# Tuning a nanobody against an Alteromonadales orphan protein

The target was an orphan protein from Alteromonadales. Its site was a largely helical surface, with aromatic and charged side chains interspersed and loops at the edges.

Target sequence: MNIYKALVLILMLIPISSMGSEKQANTTDEQQDKYLEHRAAWEKMLKERYDKELKHKPPIPPWIKFPDYHPSEIFWRMGEGESYISDYVFTYFKYASKAEINAYKIKYPEPADWGGIYKRFEH

Starting nanobody: QVQLQESGGGLVQAGGSLRLSCTTSGFTFFSPFLSWFRQAPGEEREFVGAITLSDGNTDYADSVKGRFTISRDNAKNTFYLQMNSLKTEDTAVYYCAKEILTVSTDPSTPYLYWGQGTQVTVSS

Computed backbone of the complex, before any changes:
Amino acid sequence: MNIYKALVLILMLIPISSMGSEKQANTTDEQQDKYLEHRAAWEKMLKERYDKELKHKPPIPPWIKFPDYHPSEIFWRMGEGESYISDYVFTYFKYASKAEINAYKIKYPEPADWGGIYKRFEH
Amino acid sequence: QVQLQESGGGLVQAGGSLRLSCTTSGFTFFSPFLSWFRQAPGEEREFVGAITLSDGNTDYADSVKGRFTISRDNAKNTFYLQMNSLKTEDTAVYYCAKEILTVSTDPSTPYLYWGQGTQVTVSS
Repeated sequence: MNIYKALVLILMLIPISSMGSEKQANTTDEQQDKYLEHRAAWEKMLKERYDKELKHKPPIPPWIKFPDYHPSEIFWRMGEGESYISDYVFTYFKYASKAEINAYKIKYPEPADWGGIYKRFEH
Repeated sequence: QVQLQESGGGLVQAGGSLRLSCTTSGFTFFSPFLSWFRQAPGEEREFVGAITLSDGNTDYADSVKGRFTISRDNAKNTFYLQMNSLKTEDTAVYYCAKEILTVSTDPSTPYLYWGQGTQVTVSS
């Protein structure tokens, strides 16, 4: 299990930096519905992108799409790089069949600099 | 190591404005949104608003809509919460948060990582 302590509902709502408290269980009940509405709209958009595009044309992996950016760069943590990974690459891994994902990994082996990225999506 | 850090809180008169900042650092997550939450003393944490990273679309809680604006500056690795027309009921600790995505994430129980928070106090 990932050590993202997401299930800390109450006392652990205040994150502890670097000490492993990278996750909180849930948002509070009061405005939780609004956050979940926003998230559901995004999830629907991802499913539509998969059905209309990615099912037929799997995404180009990040190291080919944006070859000038090392995976440690902030490009992948904000803006275009992060949104490409979340909206295209992650989306494909979320909705494609296991066989399609296996074929994708064979076609696009991880470069050394990107080691572990496929495992990251799947856990 | 801290991956999200809020700043810019303080004491402000009702009707005033503040701009909060959320900086990202380190590595780990691919997240569809940057979100702001707040928690007043004795209350549960509540959603304030979010910005979708791919298209910049924003969504806000009804209590802040029209007064608060989320924006970002990719060159500075910073997200902002511009708070205008502040009211005493806006007094809270404000947090920025990012969702951690995996293919197995249950959409109804998202996994969030957030910062230490910054105090905003609105005096009458």

All structures and binding effects here were computed, and none was measured. Numbering runs sequentially along each chain, without an antibody scheme. Every change was to the nanobody, and each mutant was built on and compared with the template, meaning the best design so far.

## 1. Pro32 to Ala, Phe33 to Tyr, Thr105 to Ala

In CDR1, Pro32 rested on target Trp42, and Phe33 on target His38, Arg39 and Trp42. Thr105 in CDR3 only grazed target Arg39 and Lys94. Predicted affinity was lower. The mutant could not be placed reliably, so the cause stayed unclear.

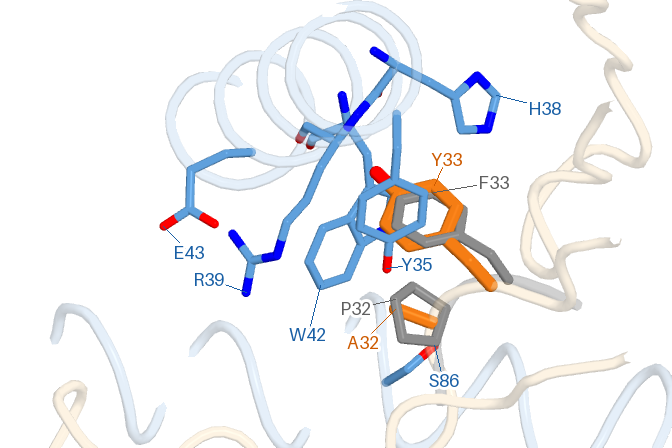
Phe33 to Tyr and Pro32 to Ala overlaid on the template's pose, with old side chains gray, new ones orange and target residues, including His38, Arg39 and Trp42, blue. Here and below, any dashes link polar atoms that lie close in one sampled model; the discussion ignores those that don't recur across predictions.

## 2. Thr52 to Val, Glu99 to Asp, Pro107 to Leu

Thr52 in CDR2 hydrogen-bonded to target His38. In CDR3, Glu99 hydrogen-bonded to target Tyr35 and formed a salt bridge with Arg39, while Pro107 touched target Glu43. The mutant had lower predicted affinity and no trustworthy pose. Valine's lack of a hydroxyl or aspartate's shorter reach may have cost polar bonds.

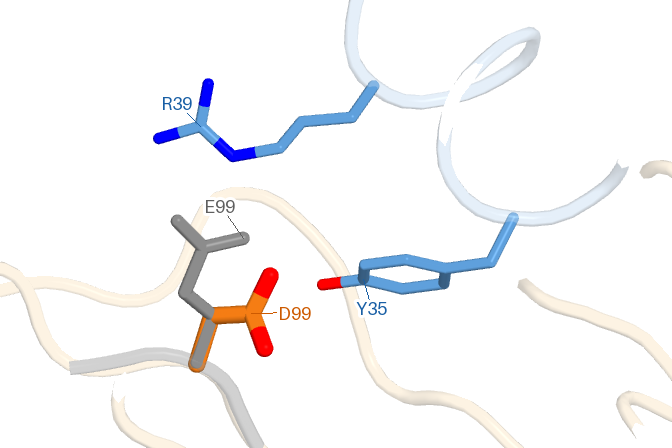
Glu99 to Asp overlaid on the template's pose, beside target Tyr35 and Arg39.

## 3. Thr52 to Ile, Asn57 to Ser

Both CDR2 residues faced target His38, Thr52 hydrogen-bonding to it and Asn57 just brushing it. Predicted affinity came out lower. The geometry was uncertain, but isoleucine, like valine, could not have supplied threonine's side-chain hydrogen bond.

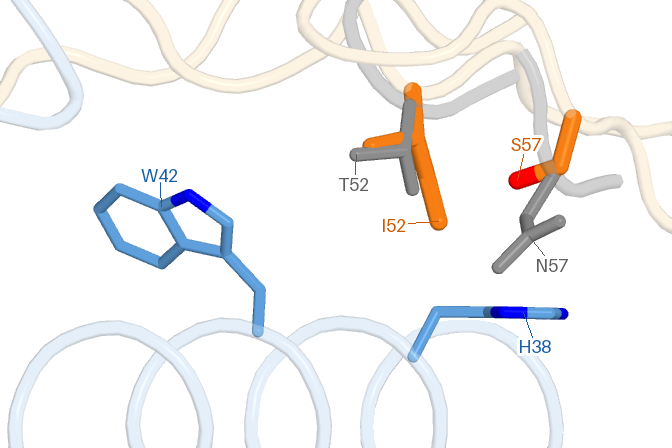
Thr52 to Ile and Asn57 to Ser, near target His38 and Trp42.

## 4. Ser35 to Gly, Ser108 to Asp

Ser35 in CDR1 lightly touched target Tyr35, and Ser108 in CDR3 skimmed target Gln32 and Leu36. This pair lowered predicted affinity. No dependable pose emerged, and such faint contacts did not explain the loss.

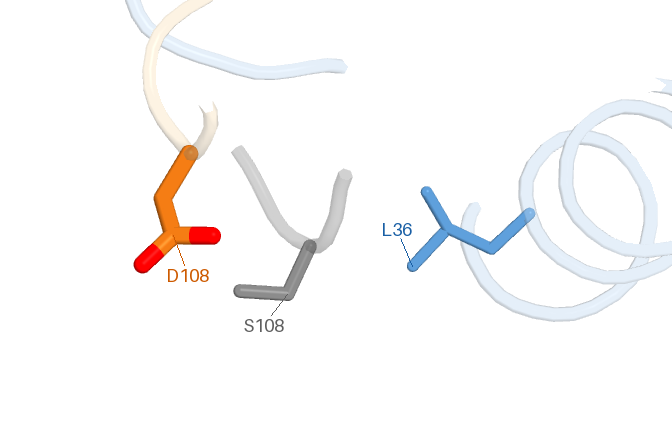
Ser108 to Asp overlaid on the template's pose, beside target Leu36.

## 5. Thr102 to Ser, Leu112 to Phe

In CDR3, Thr102 lay against target His123 and Leu112 against target Tyr35. Predicted affinity was higher, and this mutant became the template. Both new residues kept those partners, although the nanobody shifted and its Tyr113 left target Glu22. A phenyl ring may have fitted the tyrosine better, but neither change was tested alone.

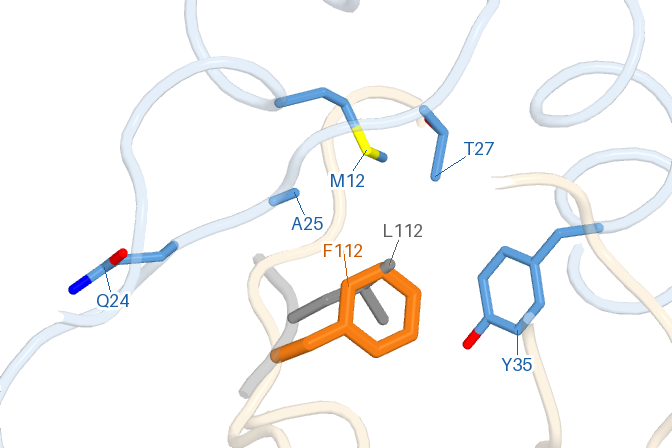
Leu112 to Phe, with target Gln24, Thr27 and Tyr35.

## 6. Phe30 to Ser, Val103 to Ile, Ser108 to Gly

Phe30 in CDR1 covered target Ile85, Ile117 and Phe121. Val103 in CDR3 sat among target Phe90, Phe93, Lys94, Phe121 and Glu122, bonding backbone to backbone with Phe121. Ser108 grazed target Leu36.

The result was lower predicted affinity. Ile103 kept valine's contacts and Gly108 remained peripheral, but Ser30 left the hydrophobic patch, a plausible cause. The pose also moved, breaking a backbone hydrogen bond from nanobody Ser31 to target Glu82.

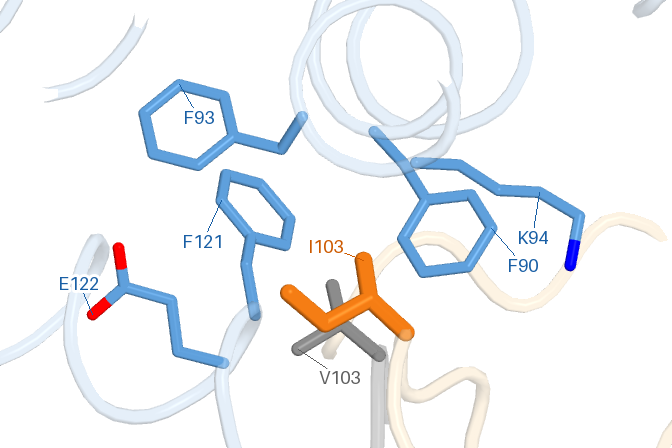
Val103 to Ile, among target Phe90, Phe93, Lys94, Phe121 and Glu122.

## 7. Glu99 to Tyr, Thr109 to Ile

Glu99 bonded to target Tyr35 and Arg39, whereas Thr109, also in CDR3, had no consistent partner. Predicted affinity was far lower, with no reliable placement. Replacing a carboxylate with a bulky neutral ring probably sacrificed the salt bridge and crowded the interface.

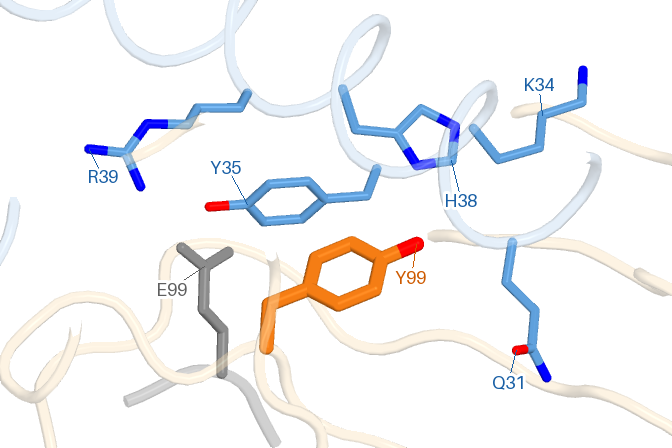
Glu99 to Tyr, near target Tyr35, His38 and Arg39.

## 8. Ser35 to Phe

The nanobody's Ser35 made only glancing contact with target Tyr35. This change alone left predicted affinity far lower and the pose unresolved. There was probably no room for a ring. Since glycine also appeared in a losing mutant, smallness alone may not have been enough.

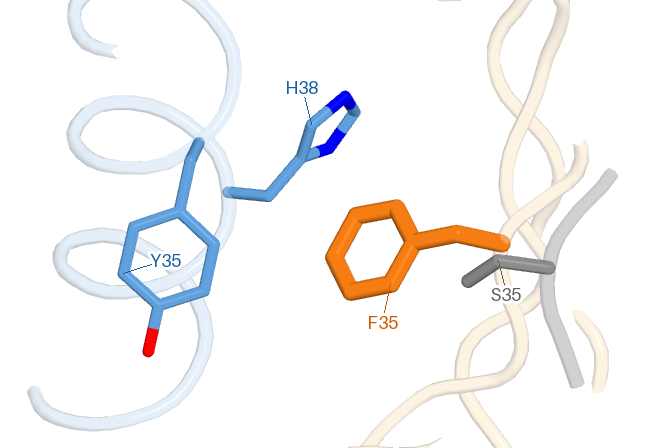
Ser35 to Phe, beside target Tyr35 and His38.

## 9. Phe33 to Ile

Phe33 leaned on the target helix carrying His38, Arg39 and Trp42. Isoleucine gave higher predicted affinity and was carried into the template.

It kept all three partners while the nanobody resettled. Nanobody Phe29 reached target Ile85, Pro32 reached target Ser86, and Phe47 gained a backbone hydrogen bond to target Gln31. Meanwhile, Phe30 left target Ile85 and Ile117, and Ser31 lost its bond to target Glu82. The smaller hydrophobic side chain apparently let CDR1 seat better.

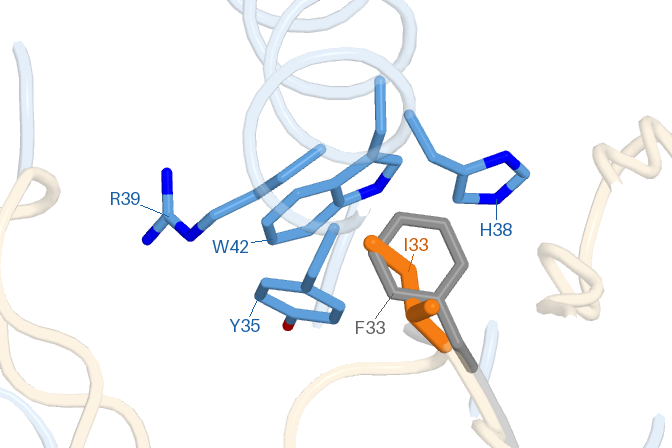
Phe33 to Ile, against target Tyr35, His38, Arg39 and Trp42.

## 10. Leu53 to Ser, Val103 to Ala, Ser108 to Asn

Leu53 in CDR2 brushed target Met78 and Glu82. Val103 occupied the target patch around Phe90, Phe93 and Phe121, and Ser108 now made a backbone hydrogen bond to target Gln32. Predicted affinity was higher, so all three changes entered the template.

Ser53 hydrogen-bonded to target Glu82. Ala103 gave up its packing but kept the backbone bond to target Phe121, while Asn108 made only light contacts. Nanobody Ile33 and Leu101 gained target Tyr35 and Ser86, respectively, and Pro107 gained a backbone bond to target Arg39. A hydroxyl plausibly suited the glutamate better than leucine had, though its contribution was not isolated.

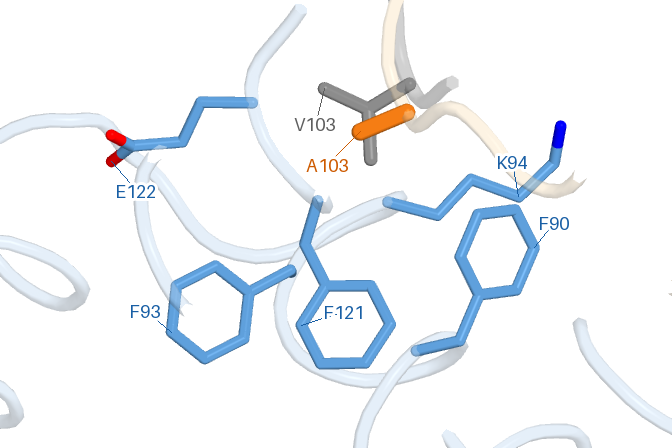
Val103 to Ala, with target Phe90, Phe93 and Phe121.

## 11. Phe29 to Tyr, Asn57 to Pro, Leu101 to Gln

Phe29 in CDR1 contacted target Ile85 and Ile117, and Leu101 in CDR3 contacted target Trp42, Ser86 and Phe90. Both made backbone hydrogen bonds to target Arg120. Asn57 skimmed target His38 and Ala41.

Predicted affinity ended up far lower. Pro57 gained packing around target His38, but Tyr29 retained only target Ile117, Gln101 had no stable partner, and the shifted pose separated Ser53 from target Glu82. Added polarity at two hydrophobic contacts was a likely cause.

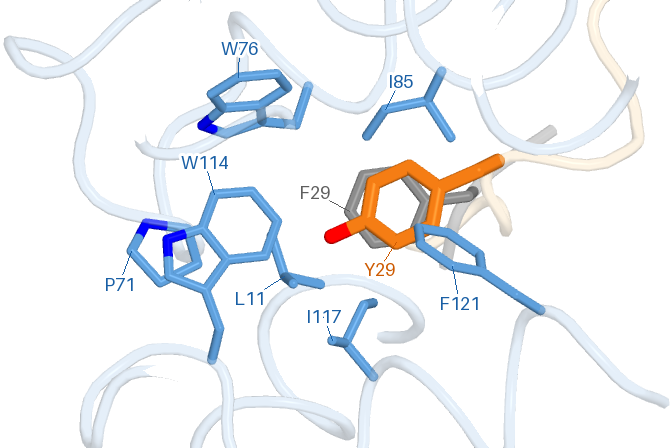
Phe29 to Tyr, near target Trp76, Ile85, Trp114 and Ile117.

## 12. Ser102 to Thr, Phe112 to Ile

Ser102 hydrogen-bonded to the backbone of target His123, and Phe112 rested on target Tyr35. Together the changes gave much lower predicted affinity. Thr102 lost that bond, and although Ile112 still touched the tyrosine, nanobody Ile33 no longer did. Either the missing bond or the missing ring could have mattered.

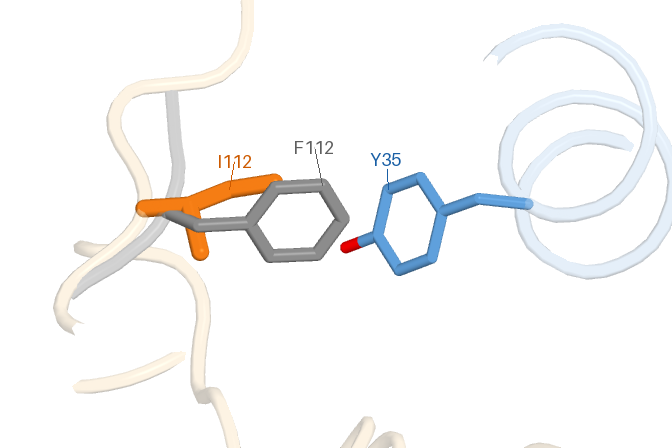
Phe112 to Ile, beside target Tyr35.

## 13. Phe29 to Leu, Phe112 to Arg

Phe29 engaged target Ile85, Ile117 and Arg120, while Phe112 met target Tyr35. Predicted affinity was far lower. Leu29 kept both isoleucines but lost the backbone bond to the arginine. Arg112 touched and hydrogen-bonded to the tyrosine, and nanobody Asp62 gained a salt bridge to target Lys34. However, the shifted framework lost interactions with target Thr28 and Gln31. The new polar bonds apparently could not offset a poorer fit.

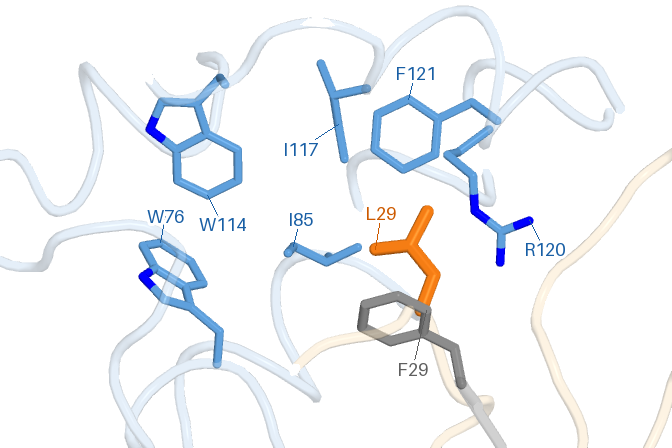
Phe29 to Leu, with target Ile85, Ile117 and Arg120.

## 14. Asp59 to Asn, Phe112 to Tyr

Asp59 in CDR2 touched and hydrogen-bonded to target His38, and Phe112 lay on target Tyr35. These conservative changes made predicted affinity much lower. Tyr112 kept its partner, but Asn59 switched to the backbone of target Lys34. As the pose moved, nanobody Phe47 and Pro107 lost their backbone bonds to the target. The lost charge or the added hydroxyl may have been responsible.

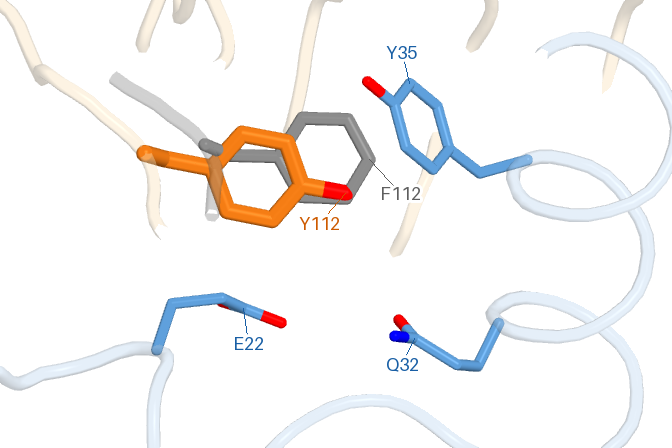
Phe112 to Tyr, near target Glu22, Gln32 and Tyr35.

## 15. Phe29 to Val, Ser53 to Val, Tyr113 to Ser

Phe29 met target Ile85, Ile117 and Arg120, Ser53 bonded to target Glu82, and Tyr113 in CDR3 had no persistent contact. Predicted affinity was lower than the template's. In a shifted pose, both valines merely grazed the target and Ser113 stayed unengaged. Lost hydrophobic packing and hydrogen bonds probably contributed.

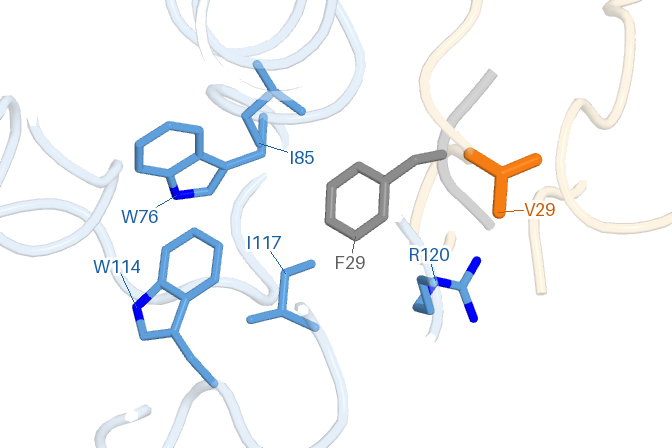
Phe29 to Val, with target Ile85, Ile117 and Arg120.

## What the predictions favored

Mutant 10 was the best overall, with far higher predicted affinity than the starting nanobody and an interface modelled with moderate confidence. It carried Ile33, Ser53, Ser102, Ala103, Asn108 and Phe112.

Final sequence: QVQLQESGGGLVQAGGSLRLSCTTSGFTFFSPILSWFRQAPGEEREFVGAITSSDGNTDYADSVKGRFTISRDNAKNTFYLQMNSLKTEDTAVYYCAKEILSASTDPNTPYFYWGQGTQVTVSS

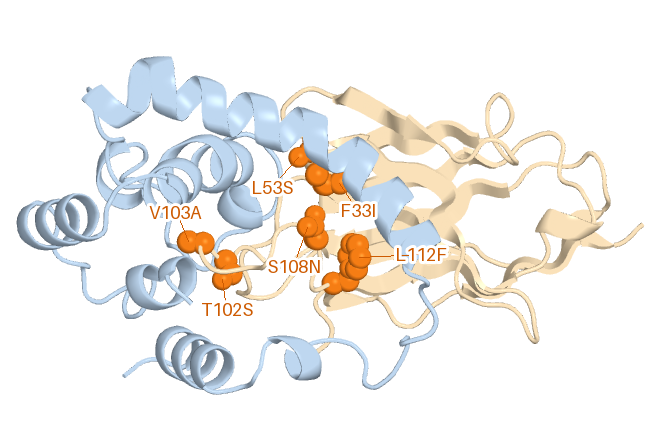
The final complex, with the target pale blue, the nanobody pale orange and side chains that differ from the start as orange spheres.

Along the target helix from Tyr35 to Trp42, the predictions favored hydrophobic packing by nanobody Ile33 and Phe112, supported by polar partners: Glu99 for target Tyr35 and Arg39, and Thr52 and Asp59 for target His38. Elsewhere, they favored nonpolar Phe29 on target Ile85 and Ile117, and Leu101 on target Trp42 and Phe90. Small residues completed the interface, with Ser53 bonding to target Glu82, and Ser102 and Ala103 to the target's C-terminal backbone.

The predictions argued against bulk at nanobody position 35, added polarity at 29, 101 or 112, losing the rings at 29 or 112, and disturbing the polar groups at 52, 53, 59 or 99. Only Phe33 to Ile and Ser35 to Phe were tested alone, so the other preferences remained inferences from combined changes.